The surface covered by this binder lies across the strands of a nuclear transport factor 2 family protein. It has a hydrophobic middle, with charged and polar side chains around the rim. The binder, a 94-residue minibinder, lay against it with its second and third helices and the loop between them.

Target sequence: MSIESNLNMANQFLARLGSGEAPETIAQMFSADLDWIIPGEAGVLPWVGHQTGRSAIINFLRESSHMIERVGLDVHEVLASDNRAIIFGELASRVVSTGKTIETAYAIVLTIADDQITRFLMLEDSLATAIAARAD

Starting binder sequence: SKKKKKKKKKIFRKLEKVLRIFEIIIEILAEQSKGDPEAAKLLKRFARLILIIAQVVQIIFDDDDDDDEKLFESIFEALEKLFKQFMKEVKELS

At the start, binder helix 2 ran from Arg45, paired with target Glu90, to Asp63, paired with target Arg84 and Arg119. In between, its aliphatic side chains covered target residues including Ile86, Phe88, Ala105 and Leu123. Helix 3 followed the target stretch from His76 to Ser81.

All structures and effects described here came from computation, and none from experiment. Each variant was made from the baseline, meaning the best design up to that point, and compared with it. Replacements always refer to the binder.

## Variant 1: positions 52 and 60

The I52M/I60M variant looked like a worse binder than the baseline in the prediction. Met52 reached the same target residues as Ile52 (Ala105, Tyr106, Ala107, Leu123 and Glu124), and Met60 still lay on target Ile86, although binder Leu49 lost target Ala105. Methionine is more flexible than isoleucine and may have fitted less snugly, but the contacts offered little explanation.

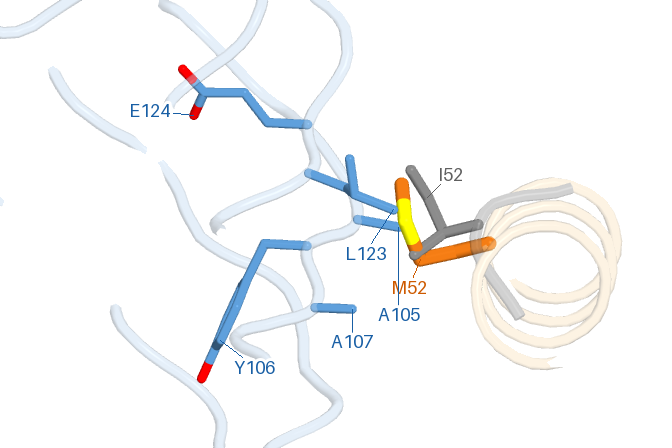
Close-up of I52M, with the old side chain in gray, the new one in orange, and target Ala105, Tyr106, Ala107, Leu123 and Glu124 in blue. Here and below, any dashes link polar atoms that lie close in one sampled model; some don't hold up in repeat predictions, and the text doesn't count them.

## Variant 2: positions 48 and 78

With R48P/A78L, the design likely ranked alongside the baseline. Arg48 had only grazed the target, so proline, though usually unwelcome in a helix, had little contact to lose. Leu78 kept target Glu77 and exchanged Leu79 for Phe88, while binder Arg45 lost its salt bridge to target Glu90. Gains and losses may have cancelled.

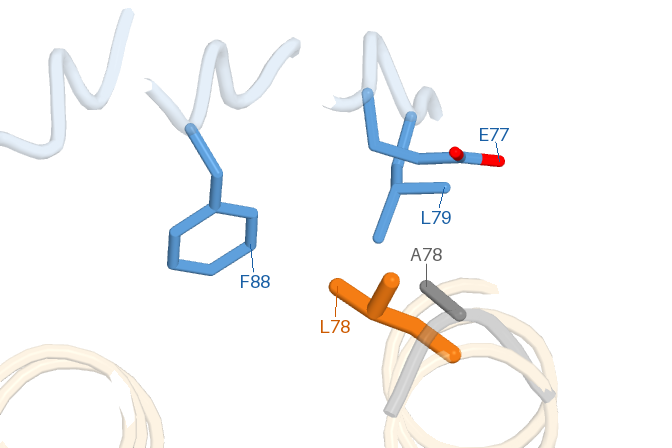
Close-up of A78L with target Glu77, Leu79 and Phe88.

## Variant 3: positions 67 and 71

With D67F/L71I in place, predicted binding was weaker than for the baseline. Asp67 had rested against target Asp82 despite their like charges, whereas Phe67 found no lasting partner. Ile71 gained target Leu79 but let go of Arg84, and binder Asp65 lost its hydrogen bond to target Asn83. Removing a repulsion was apparently not enough to offset the other changes.

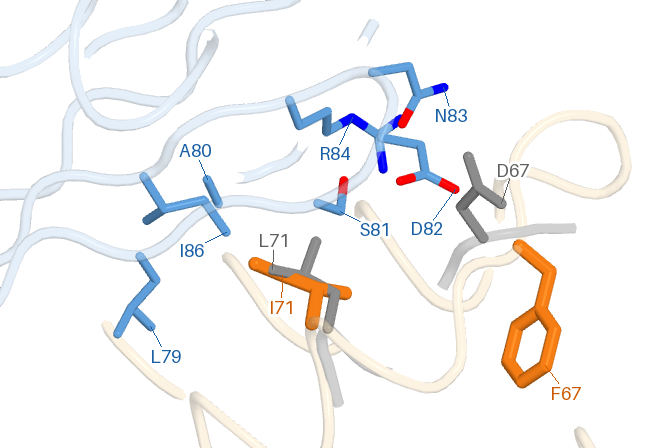
Close-up of L71I and D67F with target Leu79, Ala80, Ser81, Asp82, Asn83, Arg84 and Ile86.

## Variant 4: positions 68 and 74

The D68A/S74Q variant was predicted to bind better than the baseline. Gln74 kept serine's contact with target Leu79, and its longer side chain added a hydrogen bond to the backbone of target Ala80. Ala68 gave up a salt bridge to target Arg84, which binder Asp63 and Asp65 engaged in this variant. Elsewhere, binder Arg48 paired with target Asp125.

The new hydrogen bond may have helped, as may thinning a crowded acidic stretch, but the two effects could not be separated. Both replacements were carried into the new baseline.

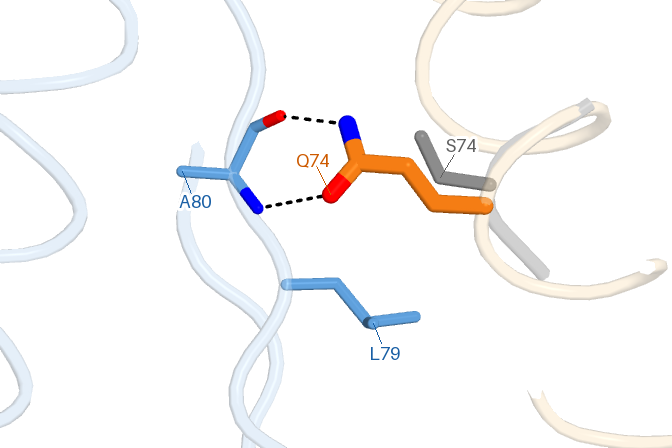
Close-up of S74Q with target Leu79 and Ala80.

## Variant 5: positions 55 and 65

With Q55R/D65E, the design likely ranked level with the baseline. Gln55 had only brushed target Leu123, while Arg55 lay against it and hydrogen-bonded to the backbone of target Glu124. Glu65 preserved the salt bridge to target Arg84 and added a hydrogen bond to Asn83. Such bonds at the rim compete with water, which may be why they brought no advantage.

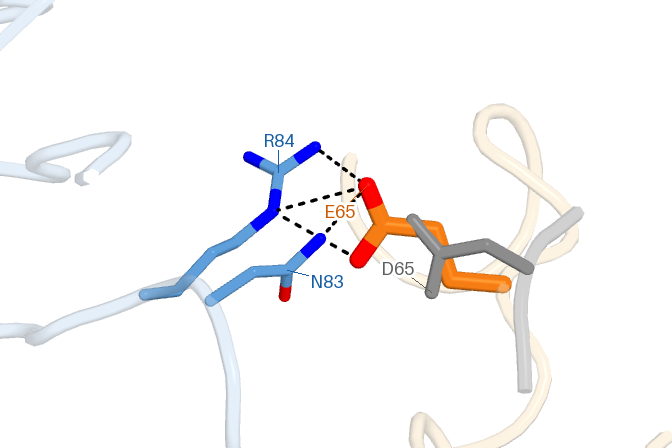
Close-up of D65E with target Asn83 and Arg84.

## Variant 6: positions 52 and 56

With I52A/V56I in place, modelled binding was far weaker than for the baseline. Ile52 had spanned target Phe88, Ala105, Tyr106, Ala107, Leu123 and Glu124, and alanine held none of them steadily. Ile56 kept target Ile86 but traded Phe88 and Val109 for Ala107. Shrinking one side chain while enlarging its neighbor a turn away probably spoiled the central fit.

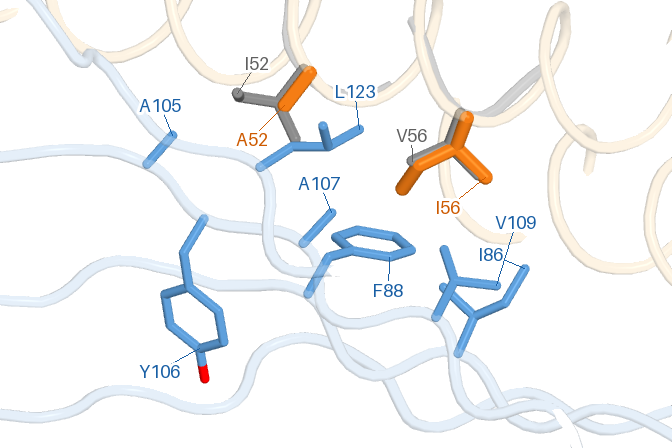
Close-up of V56I and I52A with target Ile86, Phe88, Ala105, Tyr106, Ala107, Val109 and Leu123.

## Variant 7: positions 67 and 75

The D67V/I75V variant looked like neither a better nor a worse binder than the baseline in the prediction. Val67 gave up aspartate's hydrogen bonds to the target loop from Ser81 to Asn83, but also escaped the repulsion from target Asp82, plausibly an even trade. Position 75 made only glancing contact before and after.

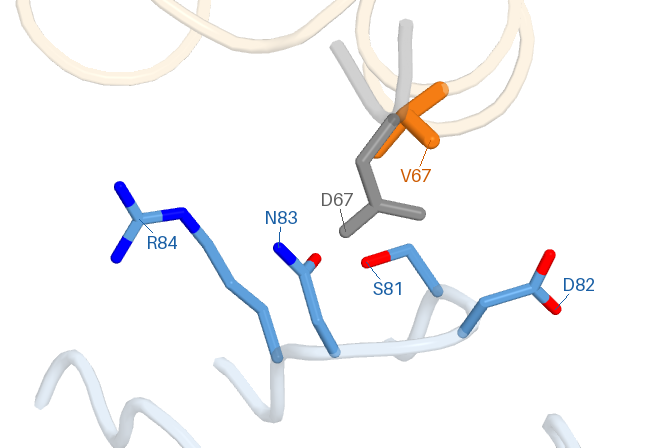
Close-up of D67V with target Ser81, Asp82, Asn83 and Arg84.

## Variant 8: positions 52 and 71

With I52F/L71F, the design likely ranked below the baseline as a binder. Though larger than isoleucine, Phe52 lost target Phe88 and Ala107. Phe71 kept all of leucine's partners and added target Leu79, but binder Ile59 came away from target Leu123. One or both rigid rings may have propped the helices off the sheet.

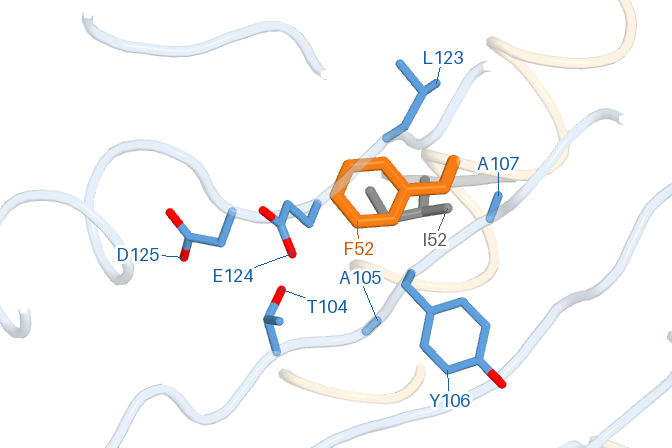
Close-up of I52F with the target stretches Thr104 to Ala107 and Leu123 to Asp125.

## Variant 9: positions 53 and 55

With I53T/Q55A in place, predicted binding was about the same as for the baseline. Thr53 loosened isoleucine's contact with target Phe88, and Ala55 skimmed target Leu123 much as glutamine had. Binder Ile52 and Val56 also covered that phenylalanine, which may have made a large side chain at 53 dispensable.

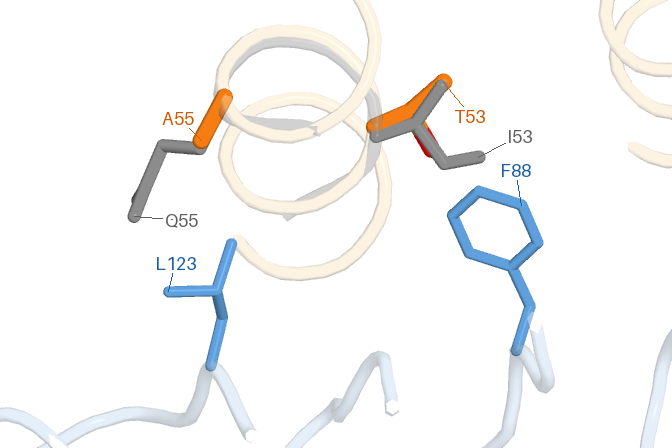
Close-up of I53T and Q55A with target Phe88 and Leu123.

## Variant 10: positions 52 and 81

The I52S/K81R variant was predicted to bind about as well as the baseline. Ser52 gave up isoleucine's broad packing but hydrogen-bonded to the backbone of target Tyr106. Arg81 kept the salt bridge to target Glu77, and binder Asp63 regained one to target Arg119.

The hydroxyl may have supplied compensation that alanine could not. However, the alanine variant also carried V56I, so its large predicted drop could not be assigned to position 52 alone.

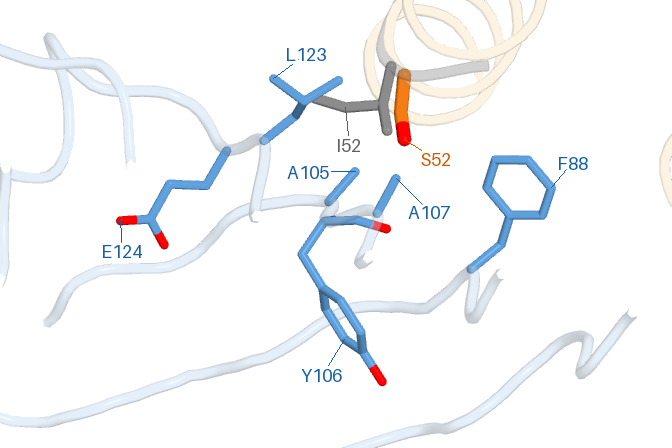
Close-up of I52S with target Phe88, Ala105, Tyr106, Ala107, Leu123 and Glu124.

## Variant 11: positions 48 and 78

With R48L/A78Y, the design likely ranked above the baseline as a binder. Arg48 had bonded to target Asp125 and the backbone of Glu103, whereas Leu48 lay against target Thr104, Ala105 and Asp125. Ala78 had reached only target Glu77, but Tyr78 also covered His76 and Phe88 and hydrogen-bonded to His76.

Tyrosine offers a broad ring with a polar tip, which plausibly suited this border between hydrophobic and polar surface. Both replacements were carried into the new baseline.

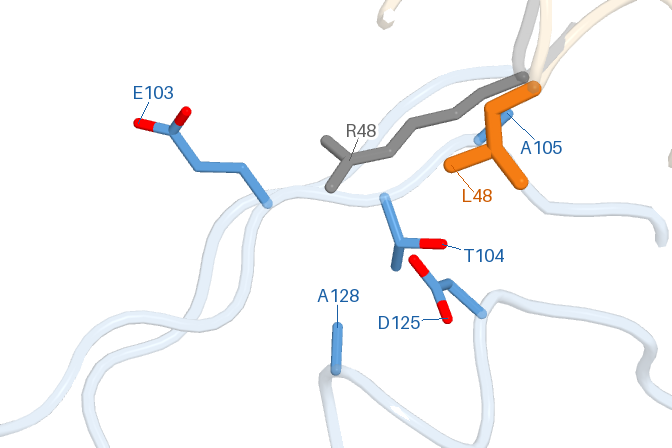
Close-up of R48L with target Glu103, Thr104, Ala105, Asp125 and Ala128.

## Variant 12: positions 48 and 75

With L48S/I75T in place, computed binding was similar to that of the baseline. Ser48 kept only a light touch on target Ala105, and Thr75 lost target Phe88, which binder Ile52 picked up. That Leu48 could be spared suggested that Tyr78 had supplied more of the preceding gain.

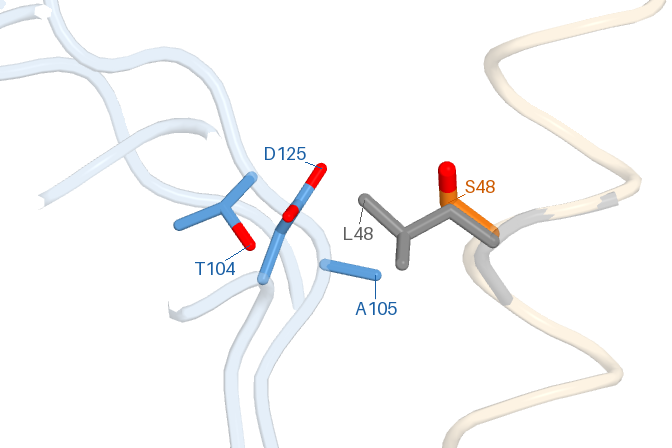
Close-up of L48S with target Thr104, Ala105 and Asp125.

## Variant 13: positions 38 and 70

The E38A/K70S variant looked like an equal of the baseline in predicted binding. Position 38 had no stable target contact in either form. Lys70 had touched target Ile3 and formed a salt bridge with Asp82, while Ser70 only grazed target Ala80. That ion pair at the edge of the site probably contributed little.

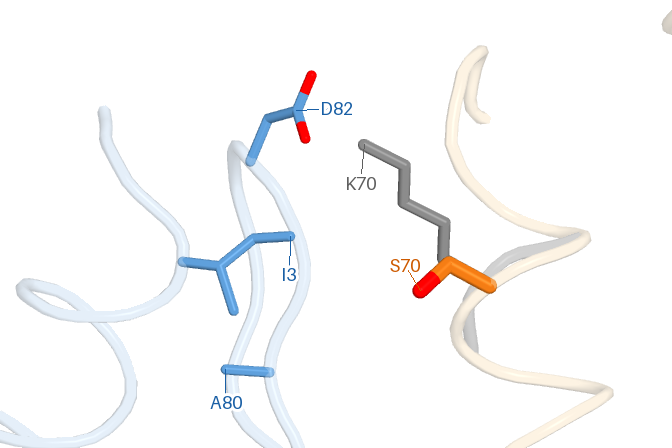
Close-up of K70S with target Ile3, Ala80 and Asp82.

## Variant 14: positions 65 and 78

With D65H/Y78Q, the design likely ranked below the baseline as a binder. His65 lost aspartate's salt bridge to target Arg84 and found nothing in its place. Gln78 still touched target Glu77 and Phe88 but neither covered nor bonded to His76, which binder Leu49 also left. Either the missing charge or the missing ring could have been responsible.

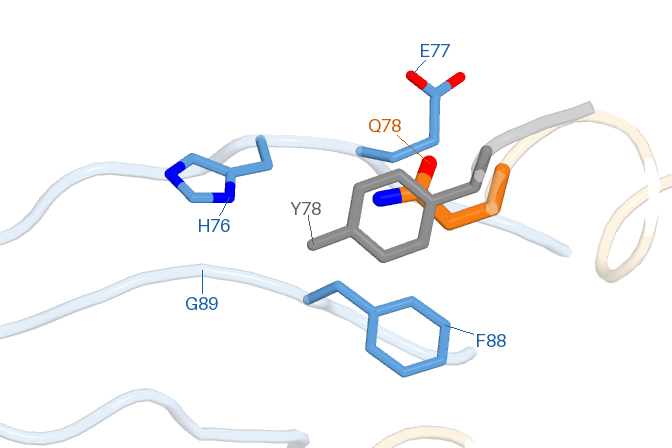
Close-up of Y78Q with target His76, Glu77, Phe88 and Gly89.

## Variant 15: positions 71 and 74

With L71Q/Q74I in place, expected binding matched that of the baseline. Gln71 kept target Leu79 and Ser81 but lost Ala80, Arg84 and Ile86. Ile74 could not hydrogen-bond to target Ala80, and lay on Glu77 and Leu79 instead. Added hydrophobic contact around Leu79 may have compensated, though the contacts did not fully explain the tolerance.

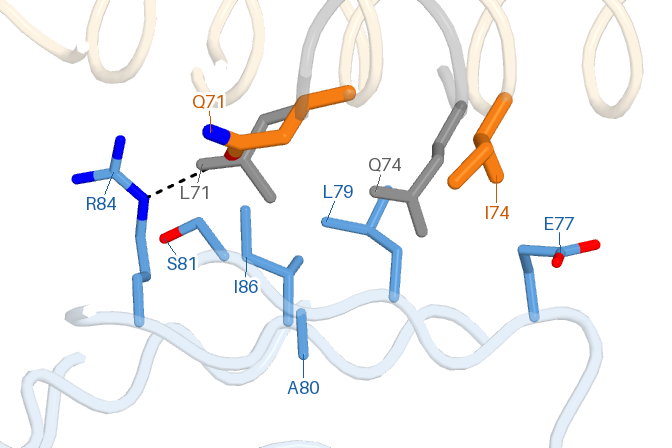
Close-up of L71Q and Q74I with target Glu77, Leu79, Ala80, Ser81, Arg84 and Ile86.

## Variant 16: positions 59 and 87

The I59L/M87K variant was predicted to bind neither better nor worse than the baseline. Leucine, with the same volume and hydrophobic character as isoleucine, kept the contact with target Leu121. Binder position 87 stayed clear of the target as either methionine or lysine.

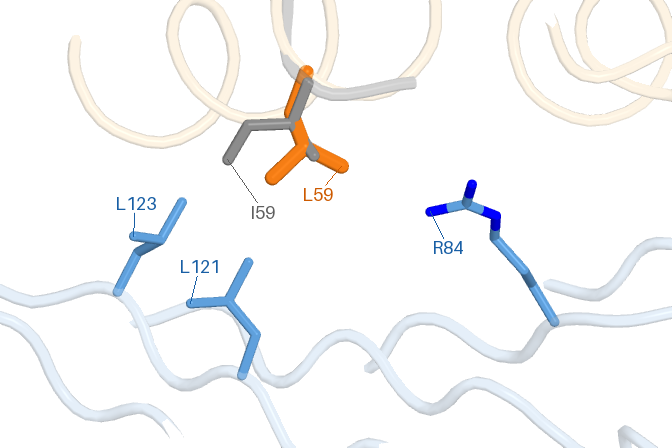
Close-up of I59L with target Arg84, Leu121 and Leu123.

## Variant 17: positions 45 and 59

With R45E/I59W, the design likely ranked far below the baseline as a binder. Glu45 lost arginine's salt bridge to target Glu90 and hydrogen-bonded to target His76 instead. Trp59 left target Leu121 for Arg84 and Val109, and the whole binder shifted on the sheet. A reversed charge near one end of helix 2 and a bulky ring near the other could each have dislodged it.

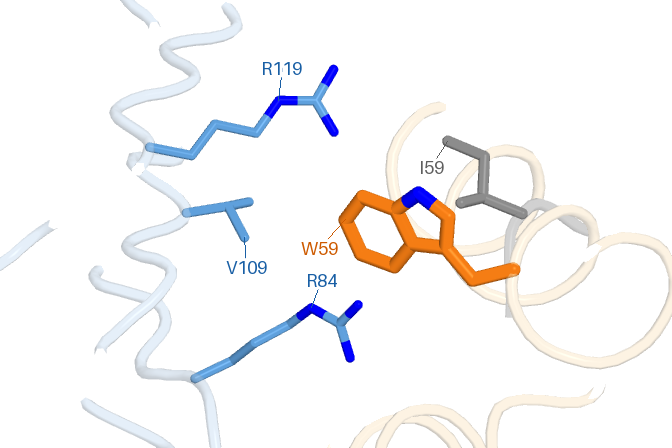
Close-up of I59W, with the old binder laid onto the new pose, showing target Arg84, Val109 and Arg119.

## Variant 18: positions 67 and 74

With D67R/Q74L in place, predicted binding stayed close to that of the baseline. Arg67 turned the repulsion from target Asp82 into a salt bridge, but gave up hydrogen bonds to Ser81 and the Asp82 backbone. Leu74 stayed on target Leu79 without bonding to Ala80. As with Ile74, the result suggested that glutamine's hydrogen bond was not essential.

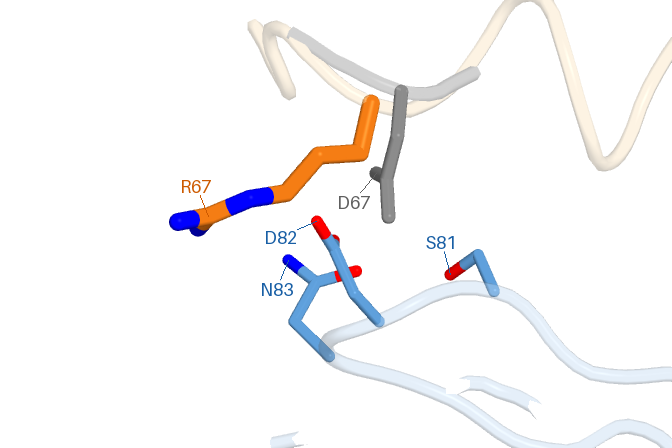
Close-up of D67R with target Ser81, Asp82 and Asn83.

## Variant 19: positions 74 and 78

The Q74Y/Y78E variant looked like a worse binder than the baseline in the prediction. Tyr74 kept target Leu79 but lost the bond to Ala80. Glu78 left target His76 and Phe88 and put a negative charge beside target Glu77. Since other variants had tolerated losing the bond from position 74, position 78 was the likelier cause.

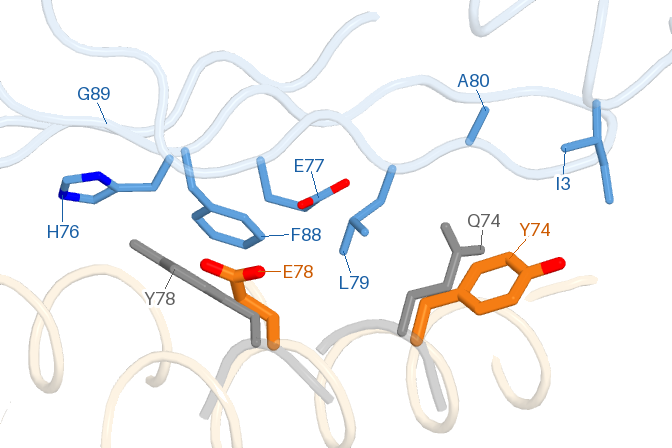
Close-up of Y78E and Q74Y with target Ile3, His76, Glu77, Leu79, Ala80, Phe88 and Gly89.

## What the predictions favored

The best design overall was variant 11, carrying R48L/D68A/S74Q/A78Y. It was predicted to bind better than the starting design, and its interface was modelled with confidence.

Final binder sequence: SKKKKKKKKKIFRKLEKVLRIFEIIIEILAEQSKGDPEAAKLLKRFALLILIIAQVVQIIFDDDDDDAEKLFEQIFEYLEKLFKQFMKEVKELS

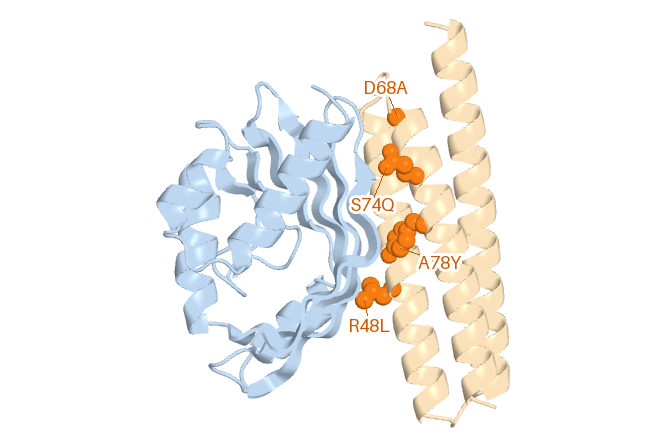
The whole final complex, with the target in pale blue, the binder in pale orange and the side chains that differ from the start as orange spheres.

Because replacements came in pairs, the preferences at single positions remained inferences. The predictions favored moderately sized aliphatic side chains along binder helix 2: Leu49, Ile52, Val56, Ile59 and Ile60, over target Ile86, Phe88, Ala105, Ala107, Val109, Leu121 and Leu123. Leucine also served at 59, and a backbone-bonding serine was tolerated at 52. On helix 3 they favored tyrosine at 78, against target His76 and Phe88, and leucine or glutamine at 71, beside target Leu79.

At the rim, they favored keeping complementary charges: binder Arg45 with target Glu90, acids at binder 63 and 65 with target Arg84, and a base at binder 81 with target Glu77. Binder positions 48, 53, 55, 67, 70, 74 and 75 accepted varied side chains with little predicted change.

The choices to avoid were those found in variants predicted to bind worse: large rings at binder 52, 59 or 71, methionines at 52 and 60, isoleucine at 71 with phenylalanine at 67, and removal of Tyr78. The steepest predicted losses came from pairing Ala52 with Ile56, and from pairing Trp59 with an acid at 45 in place of the partner for target Glu90.